# Minibinder design against a Prolixibacteraceae sugar-binding domain-containing protein

The target is a sugar-binding domain-containing protein from Prolixibacteraceae.

Target sequence: MLKRTKIWSFALLLFTAIFMNCNVHDNKIISKQLFDLNWKFISEDSTSTSTSAFEIDYDDSNWQNIDLPHKWNNDLESVDSVWYRKHFIVPENWINKHIVLYFEGISEQNEIRINGNPVENSLKANNSFQAPINSYLNGTGANVIAVRIEKSNQQNDLIYAESGIFKHAWLVISNRSNSK

Starting binder sequence: SYDDEYIIVINLYEEALKLLRERGDGDGVEFLEALFEAAEEAADKGDYPRLQNALNDLKKQALYIIRQSA

Computed backbone of the complex, before any changes:
Amino acid sequence: MLKRTKIWSFALLLFTAIFMNCNVHDNKIISKQLFDLNWKFISEDSTSTSTSAFEIDYDDSNWQNIDLPHKWNNDLESVDSVWYRKHFIVPENWINKHIVLYFEGISEQNEIRINGNPVENSLKANNSFQAPINSYLNGTGANVIAVRIEKSNQQNDLIYAESGIFKHAWLVISNRSNSK
Amino acid sequence: SYDDEYIIVINLYEEALKLLRERGDGDGVEFLEALFEAAEEAADKGDYPRLQNALNDLKKQALYIIRQSA
Repeated sequence: MLKRTKIWSFALLLFTAIFMNCNVHDNKIISKQLFDLNWKFISEDSTSTSTSAFEIDYDDSNWQNIDLPHKWNNDLESVDSVWYRKHFIVPENWINKHIVLYFEGISEQNEIRINGNPVENSLKANNSFQAPINSYLNGTGANVIAVRIEKSNQQNDLIYAESGIFKHAWLVISNRSNSK
Repeated sequence: SYDDEYIIVINLYEEALKLLRERGDGDGVEFLEALFEAAEEAADKGDYPRLQNALNDLKKQALYIIRQSA
């Protein structure tokens, strides 16, 4: 293997912090980082398995590779639930940032865990999901998010508008020290 | 070959970083750099499955960023 030479020119001219209070007035910009890419997906029939797919070490290598937005075929009568899993990392520099998971559109009958820990929706919106995730992250290591979505029953009749994680996903980042 | 794919992904990565810096998206720069570092670590350890996943993540993310500018 050839060794590539990398040249990082992060030569920083510093010493402007003294002249003006430019560093003090900042309401840091909230940014959204795309979280749609490189998910694993599988559907389950009525013989639904245990919750082992929530575990970090669950072997999802044979699952279908997909990107969000994603919909599954709700015409399949034998399918009771579906699973999404994503392996992801978070920069070390984000330890002091407020990190929010945001699904613009997800079926209501969802359960979400990050690194095996249940994540509660902080919104009361029906078809979206938002939660701070800092406390669930694996420090500097690899992380796994797992989502189980159960098929809606027929009590709501024939109104199946959206099934799956059917809109974009984001990591929403802000600078908030002492945030939970 | 691996070398050709790696070079392509690195060029996309460098282009995406430039765009993120021009936009002032510091969190985006950090996120993309973390994907690059994961790929470099996997390569250094000879962890081929992890390297392929990391390069795919990096490639897809870089392409998304570049396409936002088009």

All structures and binding outcomes here come from computed models of the complex, not from measurements.

## Helix 2 and the target's W94 patch

The predicted effect of the first candidate, D27E/F31Y/N53Y, is stronger binding than the starting design. Binder E27 keeps the salt bridge to target K97, and trades a hydrogen bond to target S31 and contact with I173 for packing against the target's I30, S31 and W94. Binder Y31 rests on target P91 and W94, as phenylalanine did, but leaves Q33.

On helix 3, where asparagine only grazed target N38, binder Y53 lies against the target's N38, K40 and H87 and hydrogen-bonds to the backbone there. Binder D57 also gains a salt bridge to target K86. The credit cannot be divided, and all three mutations enter the running best.

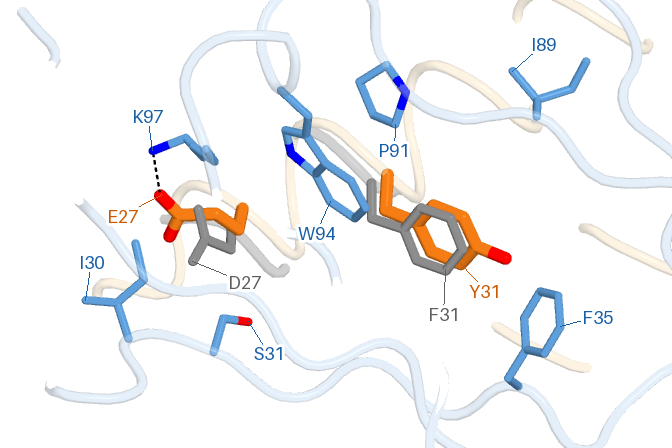
D27E and F31Y near target I30, S31, P91, W94 and K97, with old side chains in gray, new ones in orange and target residues in blue. Throughout, dashed lines are the polar contacts of just the one model drawn; only those that persist from model to model count as bonds in the text.

Predicted summary for E27L/E30V/K60R: a large setback. The model finds no reliable placement for this binder, so only the old contacts can guide an explanation. Binder E27 paired with target K97, and binder E30 hydrogen-bonded to target N93 and W94, which leucine and valine side chains cannot do. Arginine keeps the charge of binder K60, the partner of target D67, but changes its shape. The candidate is dropped.

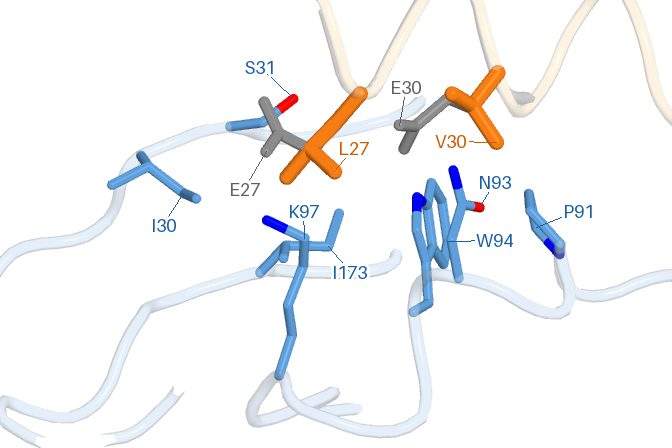
E27L and E30V laid onto the earlier design's pose, near target S31, P91, N93, W94 and K97.

With G28N/A34L/K60F, the design is predicted to be a far poorer binder than the running best, and is not kept. Again no dependable complex emerges. Phenylalanine cannot replace the salt bridge from binder K60 to target D67. The other mutations enlarge small binder residues, G28 beside target S31 and Q33 and A34 against target P91, so crowding may contribute.

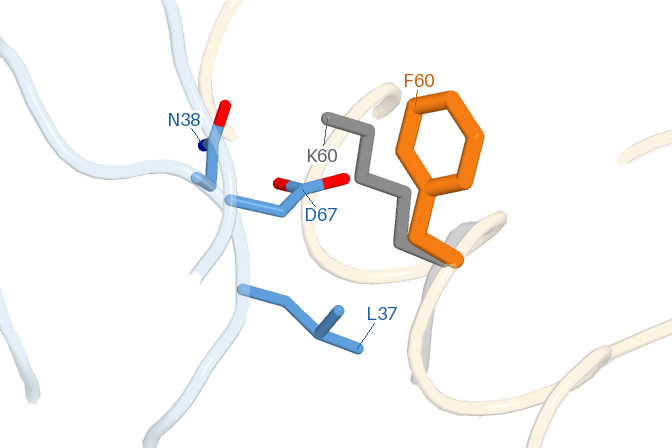
K60F laid onto the earlier design's pose, near target L37, N38 and D67.

## Around the target's N38 and Q33

D25E/Y53N/Q61M yields a binder predicted to grip the target about as firmly as the running best, which stays in place. Binder N53 gives up the tyrosine's packing but still hydrogen-bonds to target N38. Binder M61 settles against target L34, which glutamine only brushed, and loop residue E25 makes no lasting contact. Gains may offset losses here, but the tyrosine does not appear indispensable.

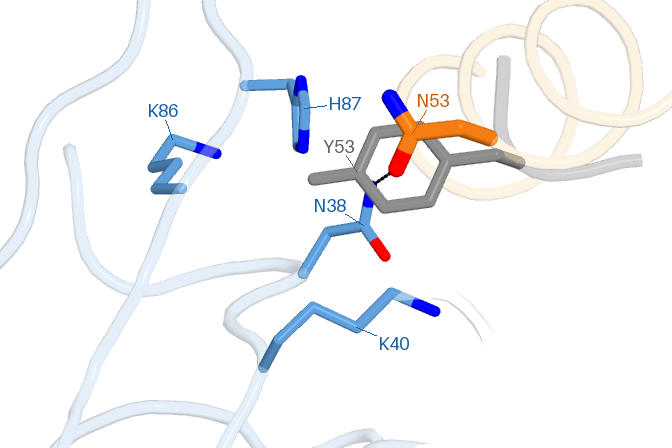
Y53N beside target N38, K40, K86 and H87.

The expected effect of G28S/Q61N is that binding gets stronger. Binder G28 hardly reached the target, whereas serine's small hydroxyl hydrogen-bonds to target Q33. Binder position 61 only skims target L34 and L37 before and after. The new hydrogen bond is the more visible explanation, though it is not tested alone. Both mutations are carried forward.

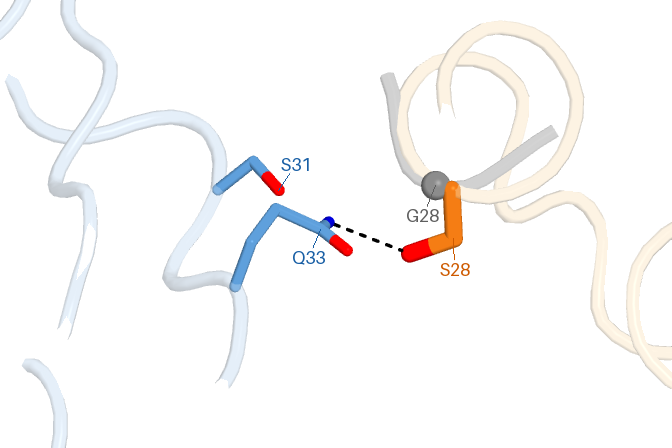
G28S beside target S31 and Q33.

Predicted summary for A34G/K60R: a large setback. Without its methyl group, binder position 34 nearly loses touch with target P91, and glycine also tends to destabilize a helix. Binder R60 keeps the salt bridge to target D67 but no longer packs against it. Binder E30 loses its hold on target P91 and W94 too, suggesting that helix 2 sits less snugly. Neither mutation is kept.

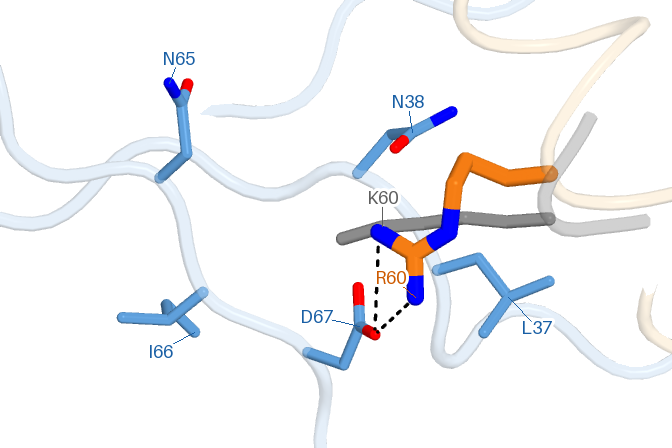
R60 replacing K60 (K60R) near target L37, N38, N65 and D67.

## The target's P91 face and its neighbors

E30A/P49K/N56L is predicted to make a better binder than the running best, and replaces it. Binder A30 still touches target P91, and although the glutamate's hydrogen bonds to target N93 and W94 go, binder E27 takes them over. Binder A34 now reaches target I89 as well.

On helix 3, binder K49 contacts target S61, where proline had no stable partner, and binder L56 packs against target N38 without asparagine's hydrogen bond. Alanine and leucine both favor helices, which may help alongside the rearranged contacts.

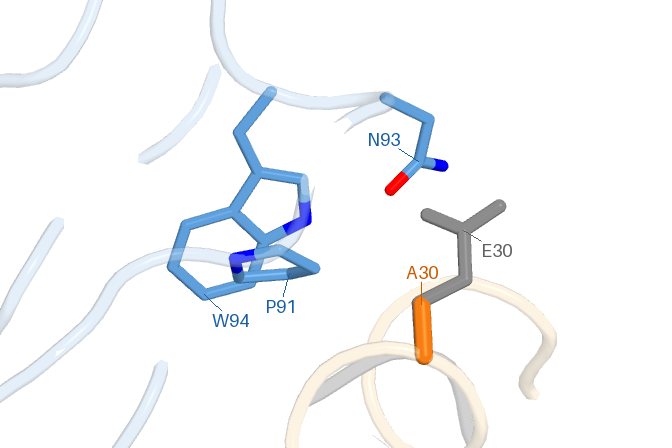
E30A beside target P91, N93 and W94.

S28D/L35Q/L56M yields a binder expected to grip the target far less firmly, and is set aside. Binder D28 hydrogen-bonds to target S31 instead of Q33, and puts another negative charge beside binder E27. Binder Q35 loses leucine's contact with target I89, as does the neighboring A34, while M56 still lies against target N38. Uncovering the hydrophobic I89 is a plausible cost.

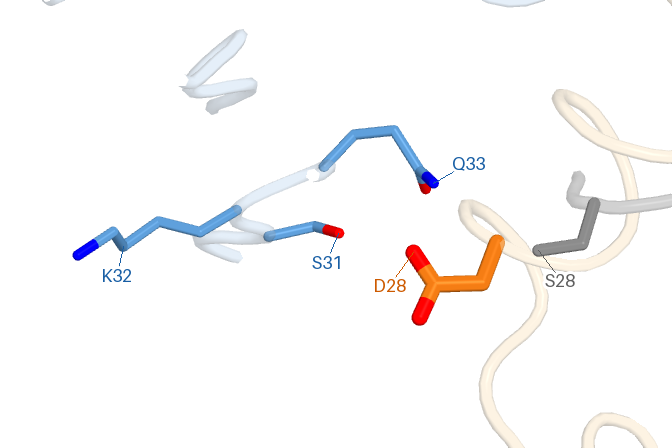
S28D beside target S31, K32 and Q33.

The predicted effect of E27Q/Y31V/Y53E/L56D is much weaker binding. Binder Q27 retains a hydrogen bond to target W94 but lacks the charge to pair with K97. Binder V31 touches the same target residues as tyrosine, with a smaller side chain. Binder E53 comes away from the target, D56 scarcely reaches target N38, and D57 loses its salt bridge to target K86. Both helices appear to suffer, and the candidate is dropped.

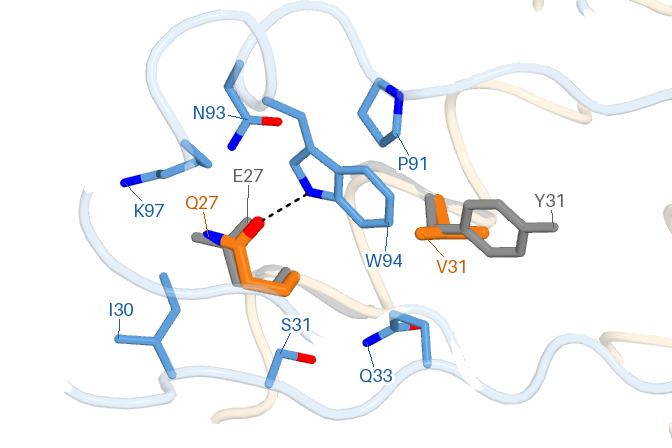
E27Q and Y31V near target S31, Q33, P91, W94 and K97.

Predicted summary for Y31F/Y64G: a large setback. Binder F31 keeps its ring on target P91 and W94 but loses Q33. Glycine at binder position 64 removes the side chain that covered target L34 and may loosen the end of helix 3, where binder K60 loses a hydrogen bond to target N65. Y64G is the more drastic chemical change, but its share of the loss is unknown. The running best stands.

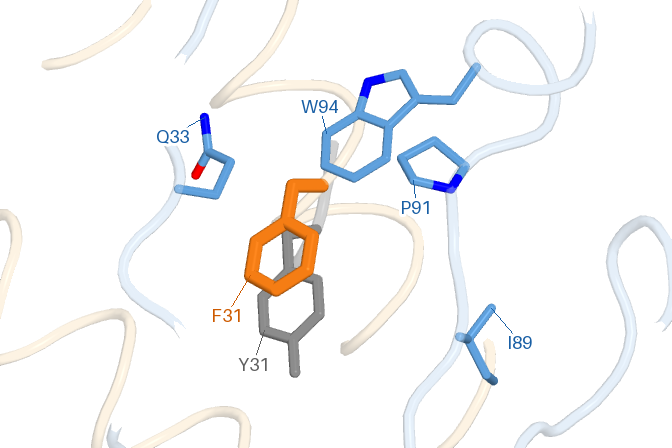
Y31F beside target Q33, I89, P91 and W94.

With E27Q/K60Q/N61F, the design is expected to be a far poorer binder than the running best, and is not kept. It has no trustworthy modelled position on the target. The glutamines remove the charges that paired binder E27 with target K97 and binder K60 with target D67, a plausible cause. Binder F61 also adds bulk where asparagine only grazed target L37.

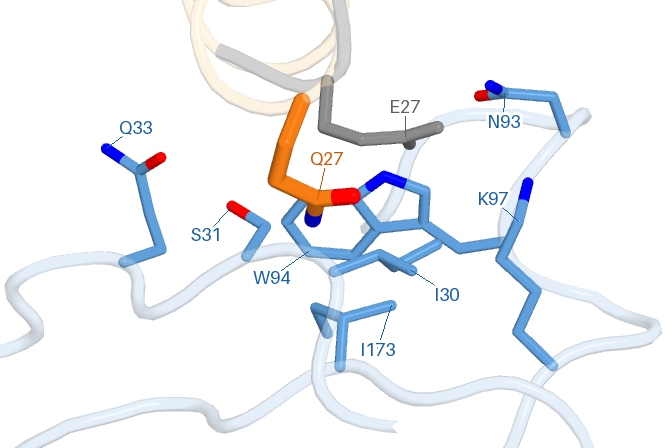
E27Q laid onto the earlier design's pose, near target I30, S31, N93, W94 and K97.

## The target's H87–I89 stretch and its surroundings

R23K/A39V/A43K/A54F yields a binder predicted to grip the target more firmly, and it becomes the running best. Binder positions 23, 39 and 43 make no sustained target contact before or after. Neither did binder A54, but phenylalanine reaches target H87 and I89, and binder A38 now meets I89 too. Covering this partly hydrophobic stretch probably explains the gain, though the other mutations could act through the binder's fold.

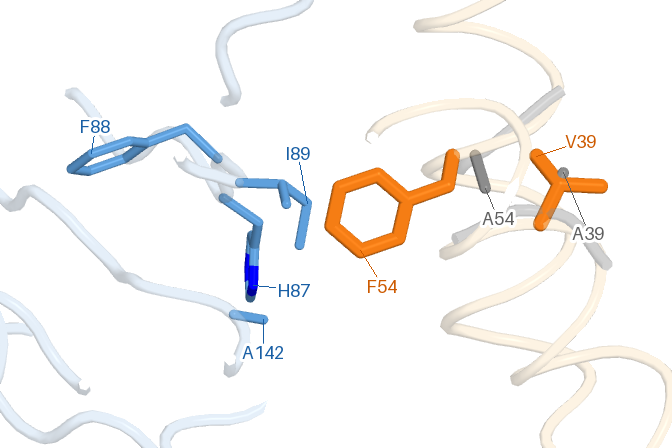
A54F and A39V, shown with target H87, F88, I89 and A142.

The predicted effect of Y31Q/D57M/K60A is much weaker binding, and the model cannot settle on a complex. The mutations remove binder Y31's ring from target P91 and W94, along with the salt bridges from binder D57 to target K86 and binder K60 to target D67. Any of these losses could matter, and the candidate is dropped.

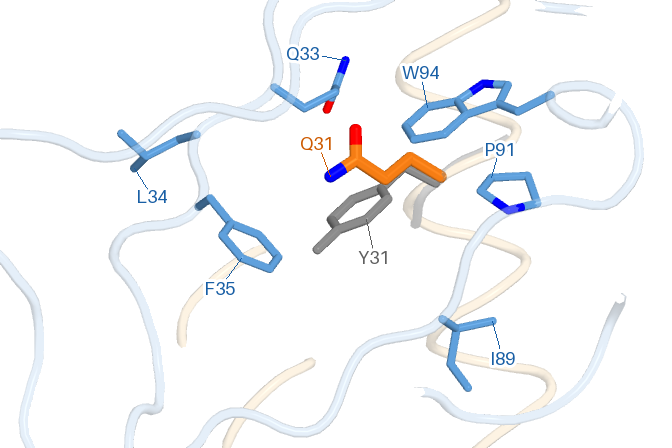
Y31Q laid onto the earlier design's pose, near target Q33, I89, P91 and W94.

Predicted summary for E27W/S28H/Y31F/Y64I: a large setback, with no credible docked arrangement. Tryptophan at binder position 27 cannot form the salt bridge to target K97, and histidine is much bulkier than the serine that bonded to target Q33. Binder position 31 loses its hydroxyl, and position 64 loses the ring that lay on target L34. Crowding and lost charge pairing are plausible causes, and nothing is carried forward.

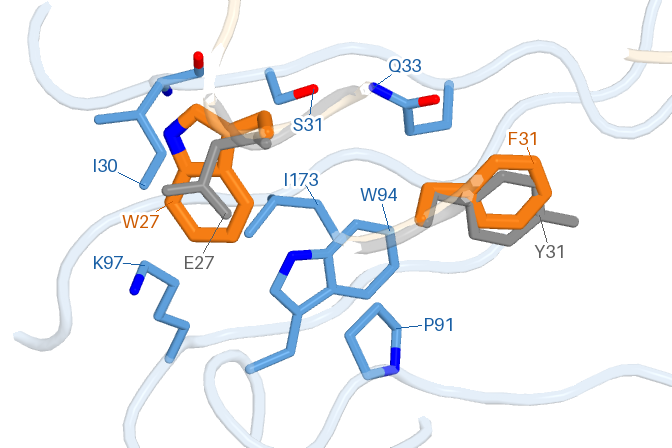
E27W and Y31F laid onto the earlier design's pose, near target I30, S31, P91, W94 and K97.

D25E/A34V/R50S is predicted to be on par with the running best, and does not replace it. Binder V34 packs against target I89 and P91 as alanine did, suggesting room for a slightly larger group, although binder A38 loses I89. Binder position 25 stays off the target, and R50S gives up only a glancing contact with target A142.

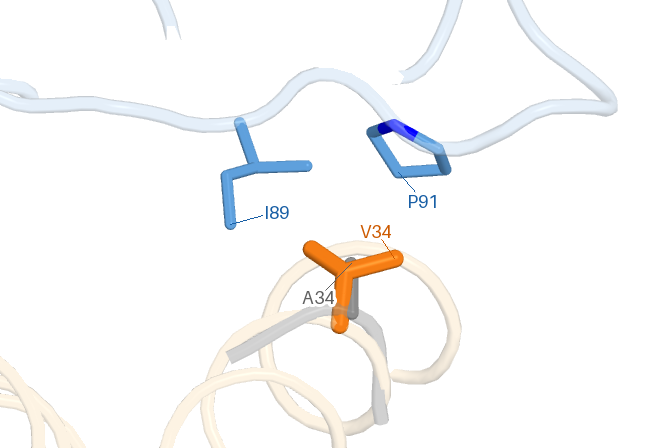
A34V beside target I89 and P91.

A30V/Y53R/K60Q yields a binder expected to grip the target less firmly, and is set aside. Binder Q60 reduces the salt bridge with target D67 to a hydrogen bond. Binder R53 keeps a backbone hydrogen bond to target N38 and touches H87, but covers less than tyrosine and brings a positive charge near target K40 and K86. Binder V30 adds contact with target N93, while binder A34 and A38 lose target I89. The weakened charge pairing is one plausible contributor.

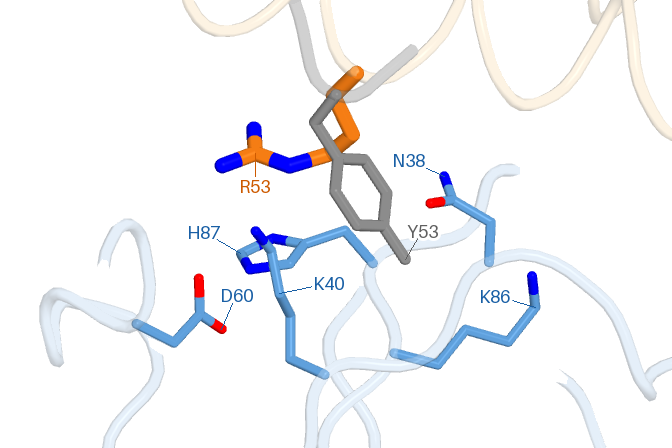
Y53R near target N38, K40, K86 and H87.

The expected effect of K49T/Y53T/F54W is binding that is neither stronger nor weaker. Binder W54 keeps target H87 and I89 and extends to F88 and A142. Binder T49, however, loses lysine's salt bridge to target D59 and its contact with S61, and binder T53 retains only the backbone hydrogen bond to target N38. The larger ring may compensate for these losses. The running best is unchanged.

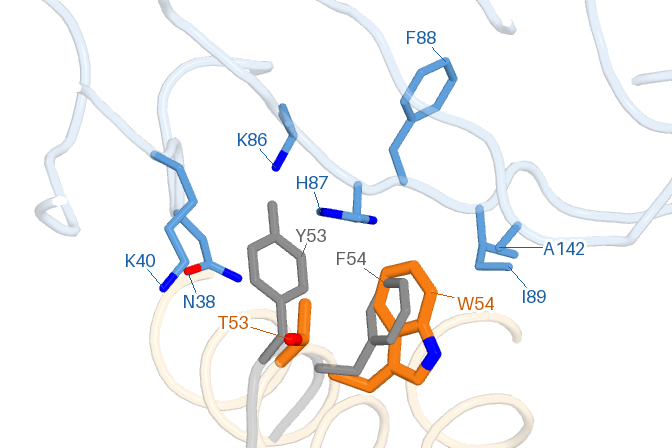
F54W and Y53T near target N38, K40, H87, F88, I89 and A142.

## The resulting complex

The best design overall combines D27E/F31Y/N53Y, G28S/Q61N, E30A/P49K/N56L and R23K/A39V/A43K/A54F. It is predicted to bind far better than the starting design, with a confidently modelled interface.

Final binder sequence: SYDDEYIIVINLYEEALKLLREKGDGESVAYLEALFEAVEEAKDKGDYKRLQYFLLDLKKNALYIIRQSA

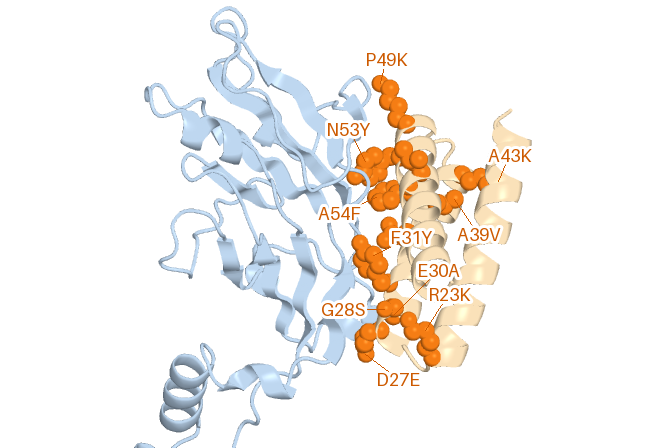
The whole final complex, with the target in pale blue, the binder in pale orange and side chains that differ from the start as orange spheres.

## What this target wants from a binder

The predictions favor a hydrophobic center flanked by charge pairs, though every candidate changes several residues, so each preference is an inference. On binder helix 2, they favor glutamate at 27 for target K97, serine at 28 for target Q33, and tyrosine at 31 over target P91 and W94. Small nonpolar residues suit the target's I89 and P91: alanine at binder positions 30 and 38, and alanine or valine at 34.

On binder helix 3, they favor lysine at 60 for target D67, aspartate at 57 for target K86, leucine at 56 against target N38, and tyrosine at 64 over target L34. Phenylalanine or tryptophan at binder position 54 covers target H87 and I89. Binder K49 and Y53 add contacts, but appear replaceable when other contacts are gained.

The predictions argue against removing the negative charge at binder position 27 or replacing Y31, K60 or Y64, since every candidate that does so is modelled to bind worse. Glycine or leucine at 34, residues larger than serine at 28, glutamine at 35, and charged residues at 53 or 56 also appear only in candidates predicted to be weaker.